The starting design was a nanobody against the YjbR protein from Actinomycetes, and it sat against a mostly helical patch of the target using CDR2, some framework and a little of CDR3.

Target sequence, possibly a single domain: MATWEEVVALGAELPETEESTWYRTPALKVAGKGFARLRTEAEGGLVLFCGLDEKAALLAAGDPAFFTTPHYDGHGSILVDLDRVDGQQLRELLTESWRRKAPRRLVS

Starting nanobody: QVQLQESGGGLVQAGGSLRLSCAASGSDVSDGSMGWYRQAPGKQREFVAISFTRMTVAAGSVKGRFTISRDNAKNTVYLQMNSLEPEDTAVYYCNVNIGGQKYWGQGTQVTVSA

Modelled complex:
């Protein structure tokens, strides 16, 4: 079980990360590019970027913490239920999402 | 082209352990994903575990019992299978995905007896 405040704390460990908004919801950005967005309470879930093969594996694993919707089908993003996700796994996924959006100078 | 050689399968009693290996040759696969799927008789092939470059994912049914690891210097992925159950009996296939291309091994039989 995790909270948005924990997501922000994990994000603060990543270079050039700032808390912001995106589609009028809480978000994290690296160098102006969003890499995590908390959807509205009614929609639910944290949006993170990942590869399509990684998304397929997360969904196939059968862990209800990971889901998608028709809007996100075919996109390189996974929805994460913060009430169910393991904290270490959340850290890993957040870091990977940041890496996908970070400038090359921060990841090489 | 990538060639995959699986090893480590066999017959084991319930509660036992096996370690599967899959060595890739023909190209460096360290930038790709390497993983394991399995197929029991009369069932569809199912996901077991996969190692991406910076993360791993395991199916819920094996989480805590199976551990995937890789050694990029040896171009090899491993599946450590502990606390084996008869329901784990299947042919285990190595899978590598690199550059948009998917490669499959020939499979190695794992049989867990009661």
């Amino acid at each position: 079980m995790a909270t948005w405040e924990e997501v922000v704390a994990l994000g603060a460990e990543l270079p050039e990360t700032e808390e912001s908004t995106w589609y009028r919801t809480p978000a994290l950005k690296v160098a102006g590019k969003g890499f995590a967005r908390l959807r509205t309470e009614a929609e639910g879930g944290l949006v993170l970027f990942c590869g399509l093969d990684e998304k397929a594996a997360l969904l196939a694993a059968g862990d209800p913490a990971f889901f998608t919707t028709p809007h996100y089908d075919g996109h390189g993003s996974i929805l994460v239920d913060l009430d169910r996700v393991d904290g270490q796994q959340l850290r890993e996924l957040l870091t990977e999402s940041w890496r996908r959006k970070a400038p090359r100078r921060l990841v090489s | 082209q990538v060639q995959l050689q699986e090893s480590g399968g066999g017959l084991v009693q319930a509660g036992g352990s096996l370690r599967l290996s899959c060595a890739a040759s023909g190209s460096d696969v360290s930038d790709g994903s390497m993983g394991w799927y399995r197929q029991a008789p009369g069932k569809q092939r199912e996901f077991v575990a996969i190692s991406f470059t910076r993360m791993t994912v395991a199916a819920g049914s094996v989480k805590g019992r199976f551990t995937i690891s890789r050694d990029n210097a040896k171009n090899t992925v491993y599946l450590q299978m502990n606390s084996l159950e008869p329901e784990d009996t299947a042919v285990y296939y190595c899978n590598v995905n690199i550059g948009g291309q998917k490669y499959w091994g020939q499979g190695t039989q794992v049989t867990v007896s009661a």

Numbering is sequential along each chain rather than by an antibody scheme. All structures and effects described here came from computation, not from experiment.

Framework residue F47 lay over the target's A57, A60 and A61, and the binder's G60 made a backbone-to-backbone hydrogen bond with target A61. In CDR2, F52 covered target D53, E54 and A57, M55 rested on target E54 and L93, and V57 met target A57 and L58. The binder's R54 pressed against the target's R99, putting like charges close together. From CDR3, N97 hydrogen-bonded to target D53.

The first variant combined V57I and A58Y in CDR2, and predicted affinity increased. The isoleucine met target A57 and L58 just as the valine had, and the tyrosine, like the alanine, only grazed target A61. The binder's R54 picked up a contact with target E96, which may have offset the repulsion from target R99, but neither replacement can be credited alone. This became the current lead.

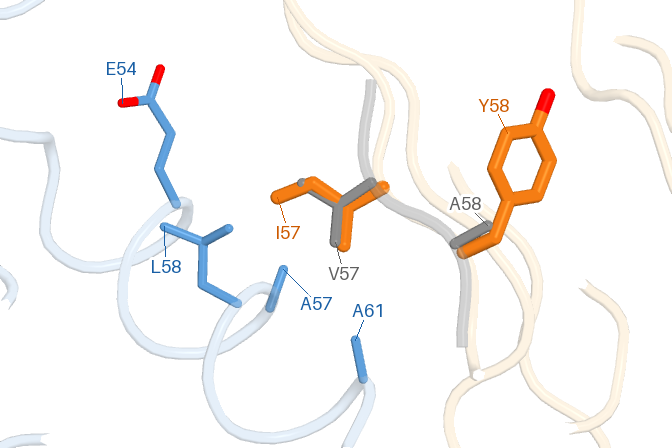
V57I and A58Y near target E54, A57, L58 and A61, with old side chains in gray, new ones in orange and target residues in blue. Each close-up shows one of several predicted models, with close polar atoms joined by dashes; the text counts only contacts that most of the models share.

R54I, I57P, Y58L and N97H together sharply decreased predicted affinity. No reliable binding pose emerged, so the new contacts are unknown. The variant removed the arginine beside target E96 and the asparagine bonded to target D53, and it put a backbone-restricting proline into CDR2. Any of these could have contributed.

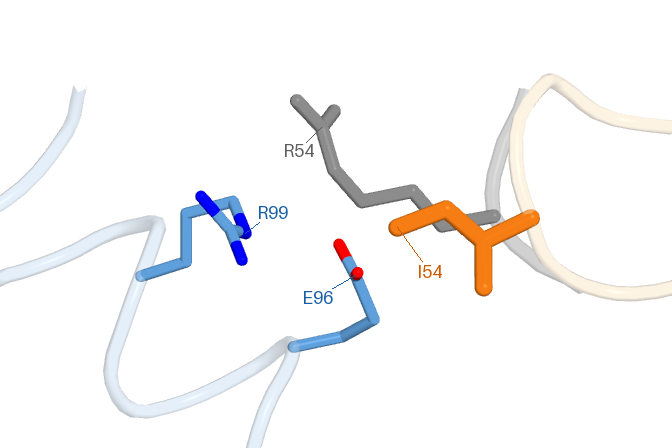
R54I near target E96 and R99, with the variant laid onto the earlier design's pose.

With I50L in CDR2 and N97I in CDR3, predicted affinity decreased. Position 50 went from brushing target A57 to resting on it, while position 97 traded its hydrogen bond for packing against target D53, A56 and A57. The binder shifted, gaining contacts through Y37, F52 and M55, but F47 left target A57 and A60, and F52 left target D53. The new packing apparently did not repay those losses.

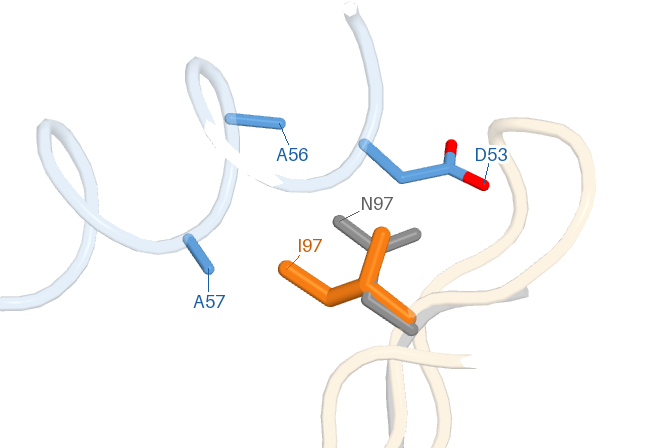
N97I beside target D53, A56 and A57, with the old binder laid onto the new pose.

I50L on its own also decreased predicted affinity. Where isoleucine had hardly reached target A57, leucine lay against both E54 and A57, and the pose moved. The binder's S33 gained a hydrogen bond to target E54, K102 a salt bridge to target D53, and M55 a contact with target E92. However, F52 came off target D53 and A57, and R54 off target E96. Leucine branches farther from the backbone than isoleucine, and that shape may have fitted poorly with its neighbours here.

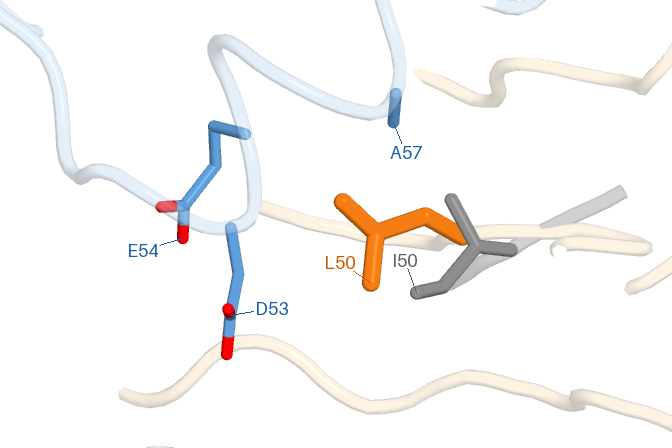
I50L beside target D53, E54 and A57.

Pairing S33G in CDR1 with I50L produced a large decrease in predicted affinity, and the complex could not be modelled with confidence. In the current lead, S33 had no consistent target contact and I50 only a faint one with target A57, so the old contacts offered little explanation.

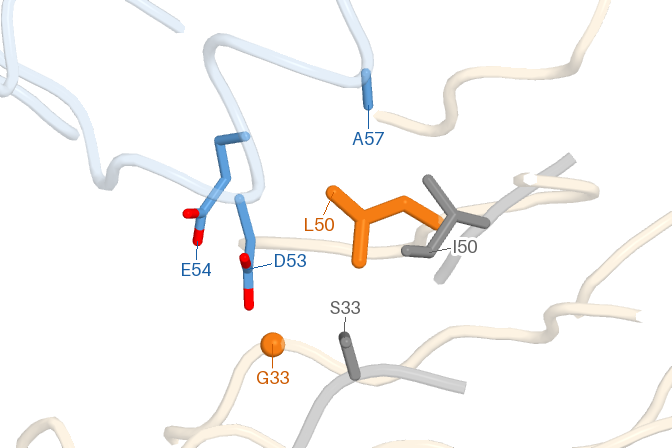
I50L and S33G with target D53, E54 and A57.

A59V, in CDR2, left predicted affinity essentially unchanged. The larger valine turned a glancing touch on target A61 into real packing, but that extra hydrophobic contact brought no evident benefit, and alanine was kept.

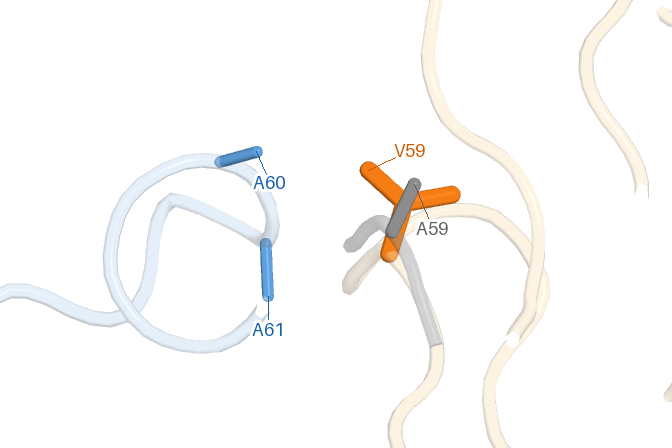
A59V next to target A60 and A61.

A variant carrying F52Y, A59G, N97T and K102L decreased predicted affinity greatly and bound in a different pose. Tyrosine 52 kept only target E54 from the patch that phenylalanine had covered, and threonine 97 lay on target D53 and A56 without the old hydrogen bond. Glycine 59 moved from the fringe of target A61 to that of Q89, while leucine 102 settled on target A60, the lysine having only skimmed D53. Poorer coverage of the helix is a plausible cause, though the replacements cannot be separated.

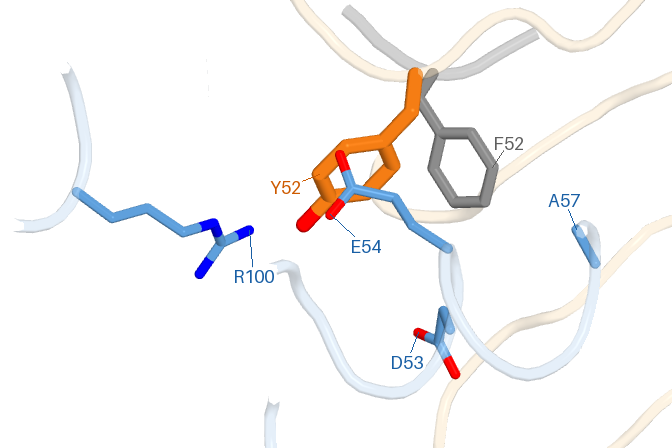
F52Y with target D53, E54, A57 and R100.

Predicted affinity increased when S33G was tried alone. Neither serine nor glycine held a steady contact with the target. The binder's M55 gained target E96, while the hydrogen bonds from G60 to target A61 and from N97 to target D53 both disappeared. These contacts do not account for the gain, which may have come indirectly from greater freedom in the loop. The variant became the current lead.

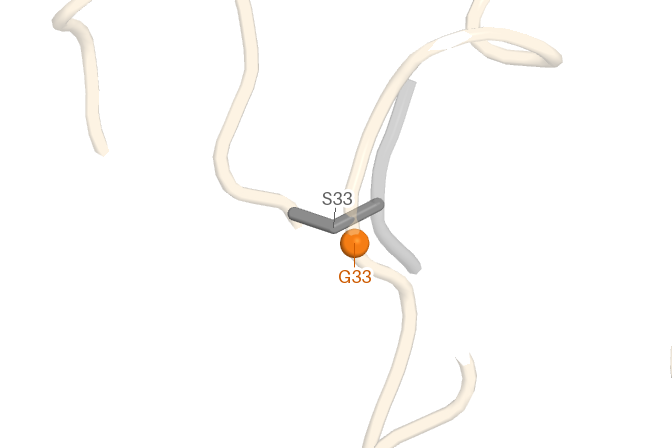
S33G, with no target residue close enough to be drawn.

I57V, N97I, G99R and K102S, made together, increased predicted affinity and were all carried forward. The restored valine kept the same partners, target A57 and L58. The more telling changes were in CDR3, where isoleucine 97 leaned on target D53, which the asparagine had by then scarcely touched. The backbones of the binder's R99 and G100 both formed new hydrogen bonds to that aspartate, while position 102 lost its faint contact with it. M55 gained target L58, and both M55 and R54 left target E96. A carboxylate is a good acceptor for backbone NH groups, so the better hold on D53 probably helped.

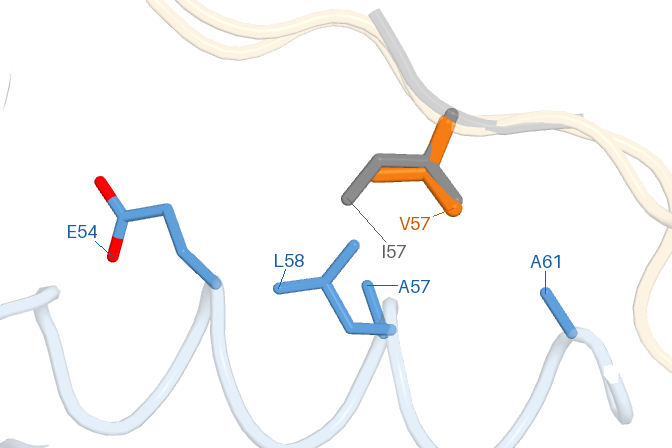
I57V near target E54, A57, L58 and A61.

The CDR3 replacements R99Y and G100A decreased predicted affinity. Alanine 100 preserved its backbone hydrogen bond to target D53, but tyrosine 99 lost the one arginine had made and stayed only marginally in touch. That lost bond, perhaps along with the loss of a positive charge near the aspartate, is a reasonable explanation.

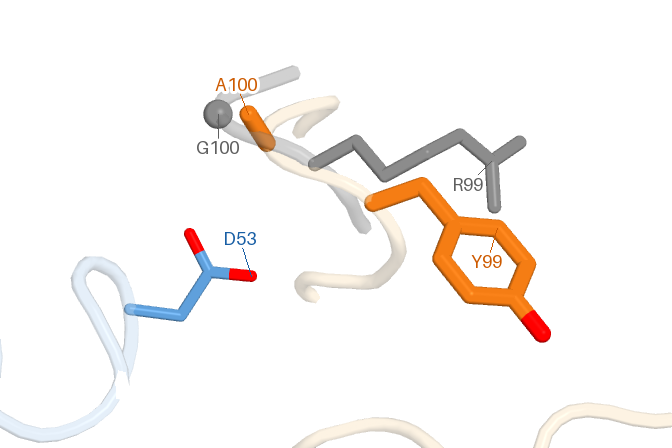
G100A and R99Y beside target D53.

When I50L was made on the current lead, predicted affinity decreased steeply. Leucine again made firmer contact with target A57, and again the binder moved. I97 gained target A56 and A57, and M55 exchanged target E54 for E92, but F47 lost target A60 and F52 lost target D53. As before, the local gain seemed to come at the expense of the surrounding fit.

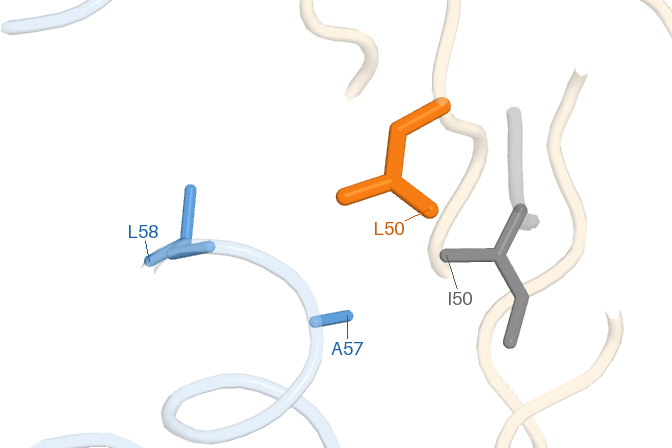
I50L next to target A57 and L58.

A large decrease in predicted affinity followed A59P and I98V. Both positions were peripheral before and after, with 59 grazing target A61 and 98 grazing target D53. The only contact lost was between the binder's F47 and target A60, which hardly explains so large a drop. Proline may have strained the backbone, but it was not tested alone.

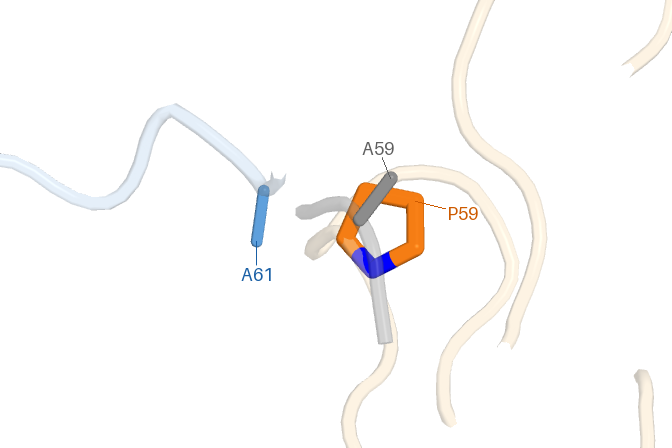
A59P beside target A61.

Reverting part of CDR3 with I97N and R99G decreased predicted affinity. Asparagine barely reached target D53 where isoleucine had packed against it, and glycine 99 made no lasting contact. Even the unchanged G100 lost its backbone hydrogen bond to that aspartate. This suggested that I97 and R99, as a pair, helped hold the loop where its backbone could reach the target.

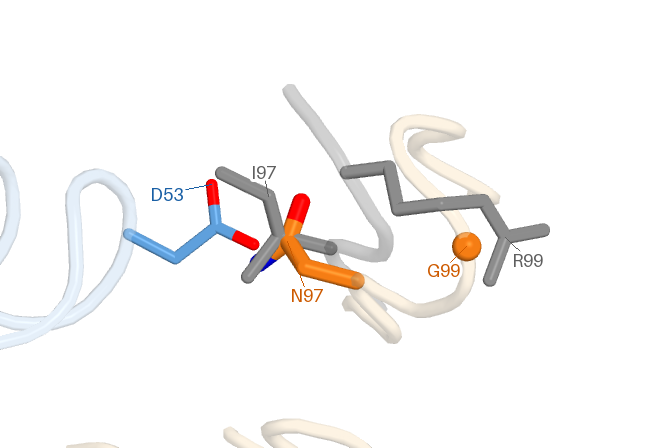
I97N and R99G beside target D53.

Combining I50L with T53G in CDR2 increased predicted affinity. Leucine 50 now lay on both target A57 and L58, while position 53 had no stable target contact as either threonine or glycine. The pose shifted so that the binder's R54 left the like-charged target R99 and formed a salt bridge with target E92. Framework Y37 hydrogen-bonded to the backbone of target A60, although F47 lost its contact with that residue.

In this arrangement, the binder's M55 sat on target F66, Q89 and L93, V57 reached target D63 and F66, and the T56 backbone bonded to target Q89. Since I50L alone had been harmful in the same background, T53G evidently made the difference, perhaps by letting CDR2 bend to accommodate the leucine. T53G was not tested by itself, and the pair went forward as the current lead.

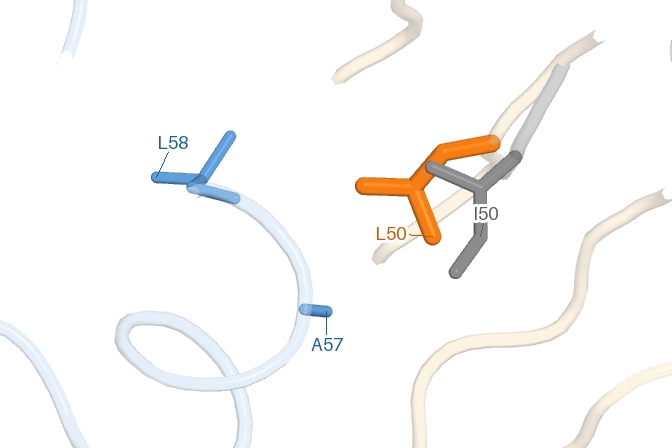
I50L against target A57 and L58, with the old binder laid onto the new pose.

F52N with V57L decreased predicted affinity severely and gave no trustworthy pose. Phenylalanine had spread across target D53, E54 and A57, a surface that a small polar asparagine would be unlikely to cover. Leucine may also have disturbed the valine's fit against target D63 and F66.

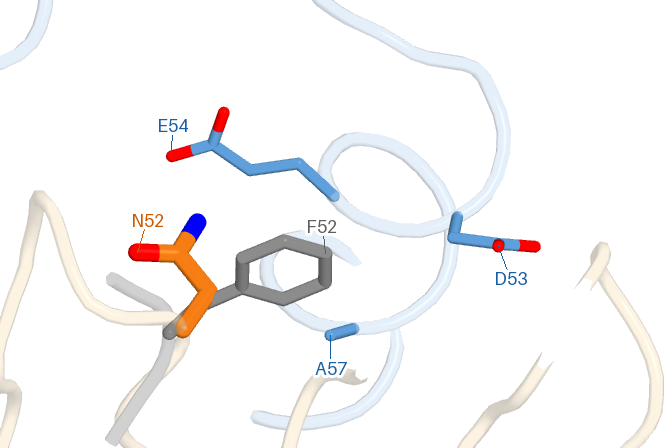
F52N near target D53, E54 and A57, with the variant laid onto the earlier design's pose.

For F52V and G100Y, the result was a decrease in predicted affinity. The smaller valine kept target E54 and gained L58, but gave up D53 and A57. Tyrosine 100 retained the backbone bond to target D53 and added packing on target L52, and M55 gained target E92. Those additions apparently could not make up for the missing ring, the loss of the R54 salt bridge and the departure of I97 from target D53.

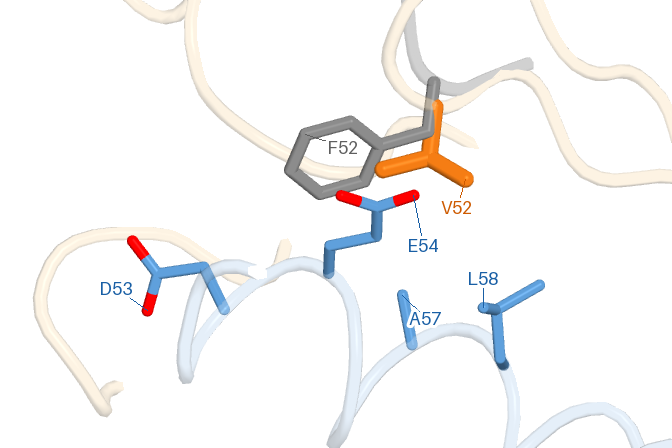
F52V with target D53, E54, A57 and L58.

Predicted affinity decreased heavily with F52M, R54L, V57P and R99G. Methionine 52 touched target E54 and L58 instead of spanning D53, E54 and A57. Leucine 54 rested on target E92 and T95 but could not form a salt bridge. Proline 57 left target D63 and F66 for slight contacts with L58 and Q89, and the neighbouring T56 lost its bond to target Q89. Glycine 99 still made its backbone bond to target D53, so the damage probably lay mainly in CDR2.

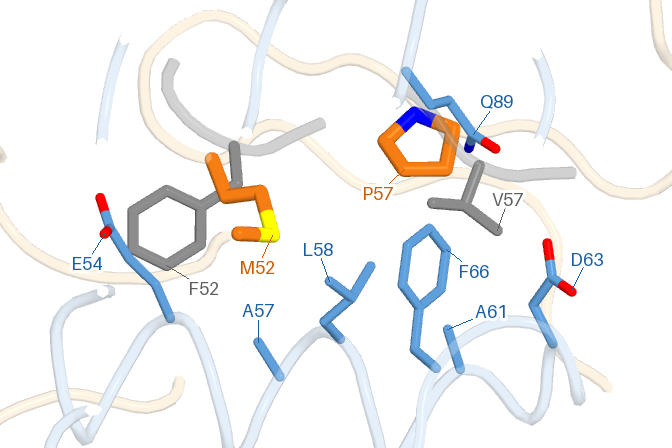
F52M and V57P among target E54, A57, L58, A61, D63, F66 and Q89.

F52P and T56I brought a large decrease in predicted affinity, with no dependable model of the complex. The current lead had used the F52 ring on target D53, E54 and A57, and the T56 backbone on target Q89. Proline removed the ring and may have distorted the loop as well, while the share due to isoleucine is unknown.

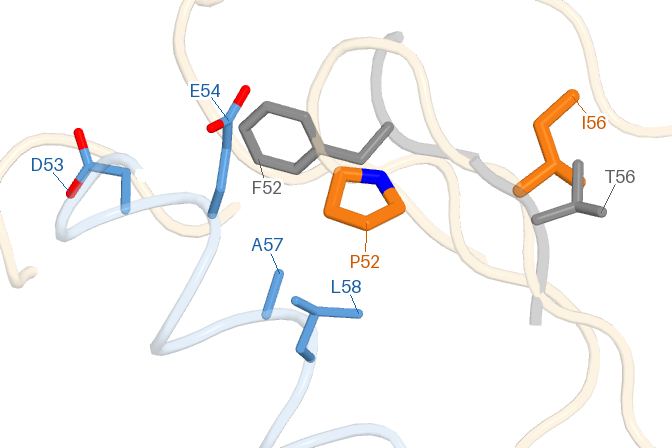
F52P and T56I near target D53, E54, A57 and L58.

With M55Q and I97Y, predicted affinity decreased sharply, and the binder could not be placed with any certainty. Glutamine put a polar amide where methionine had nestled against target F66, Q89 and L93. Tyrosine put a bulky ring where isoleucine had fitted against target D53, A56 and A57. Either mismatch could have been responsible.

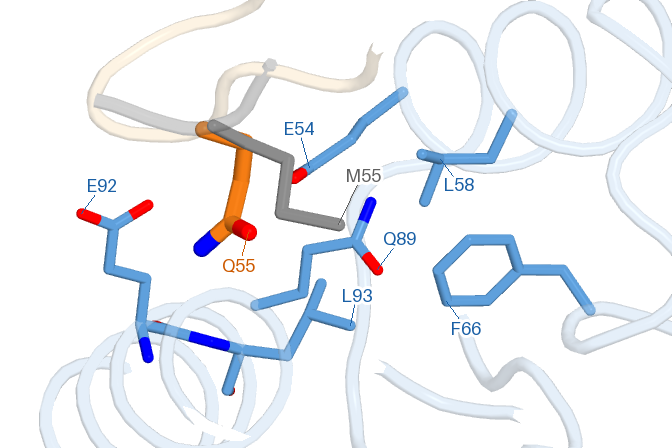
M55Q near target E54, L58, F66, Q89, E92 and L93.

The best design overall was the variant that added I50L and T53G. It differed from the start by S33G, I50L, T53G, A58Y, N97I, G99R and K102S. Its predicted affinity was far higher than the starting design's, and its interface was modelled with confidence.

Final nanobody: QVQLQESGGGLVQAGGSLRLSCAASGSDVSDGGMGWYRQAPGKQREFVALSFGRMTVYAGSVKGRFTISRDNAKNTVYLQMNSLEPEDTAVYYCNVIIRGQSYWGQGTQVTVSA

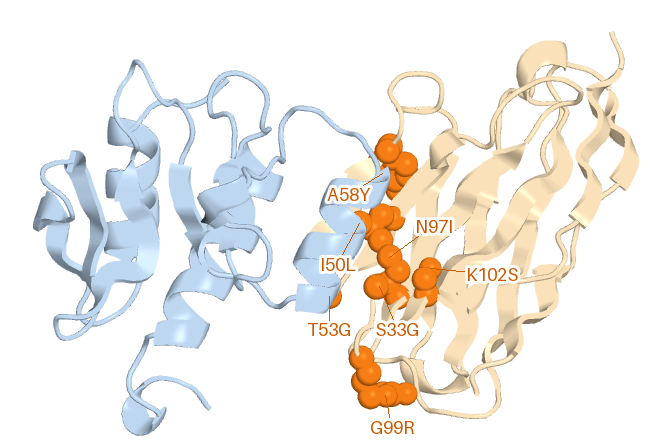
The whole final complex, with the target in pale blue, the binder in pale orange and the side chains that differ from the start as orange spheres.

Taken together, the predictions favored hydrophobic coverage of the target helix running from D53 to A61. Small alanines exposed much of that surface to the binder's F47, L50, F52 and I97. Position 52 did best as phenylalanine, although its alternatives always came with other replacements. Leucine at 50 paid off only alongside glycine at 53, and glycine at 33 also helped without a steady contact of its own. Beside the helix, the preferred arrangement placed the binder's M55 and V57 against the patch around target F66.

The favored polar contacts were CDR3 backbone bonds from positions 99 and 100 to target D53, supported by isoleucine at 97 and arginine at 99. An arginine at 54 paired with target E92, while Y37 and the T56 backbone bonded to target A60 and Q89. The predictions argued against losing the F52 ring, loosening the hold on target D53, or combining a polar residue at 55 with a bulky one at 97. Every variant that put a proline in CDR2 also had much lower predicted affinity, though none isolated it.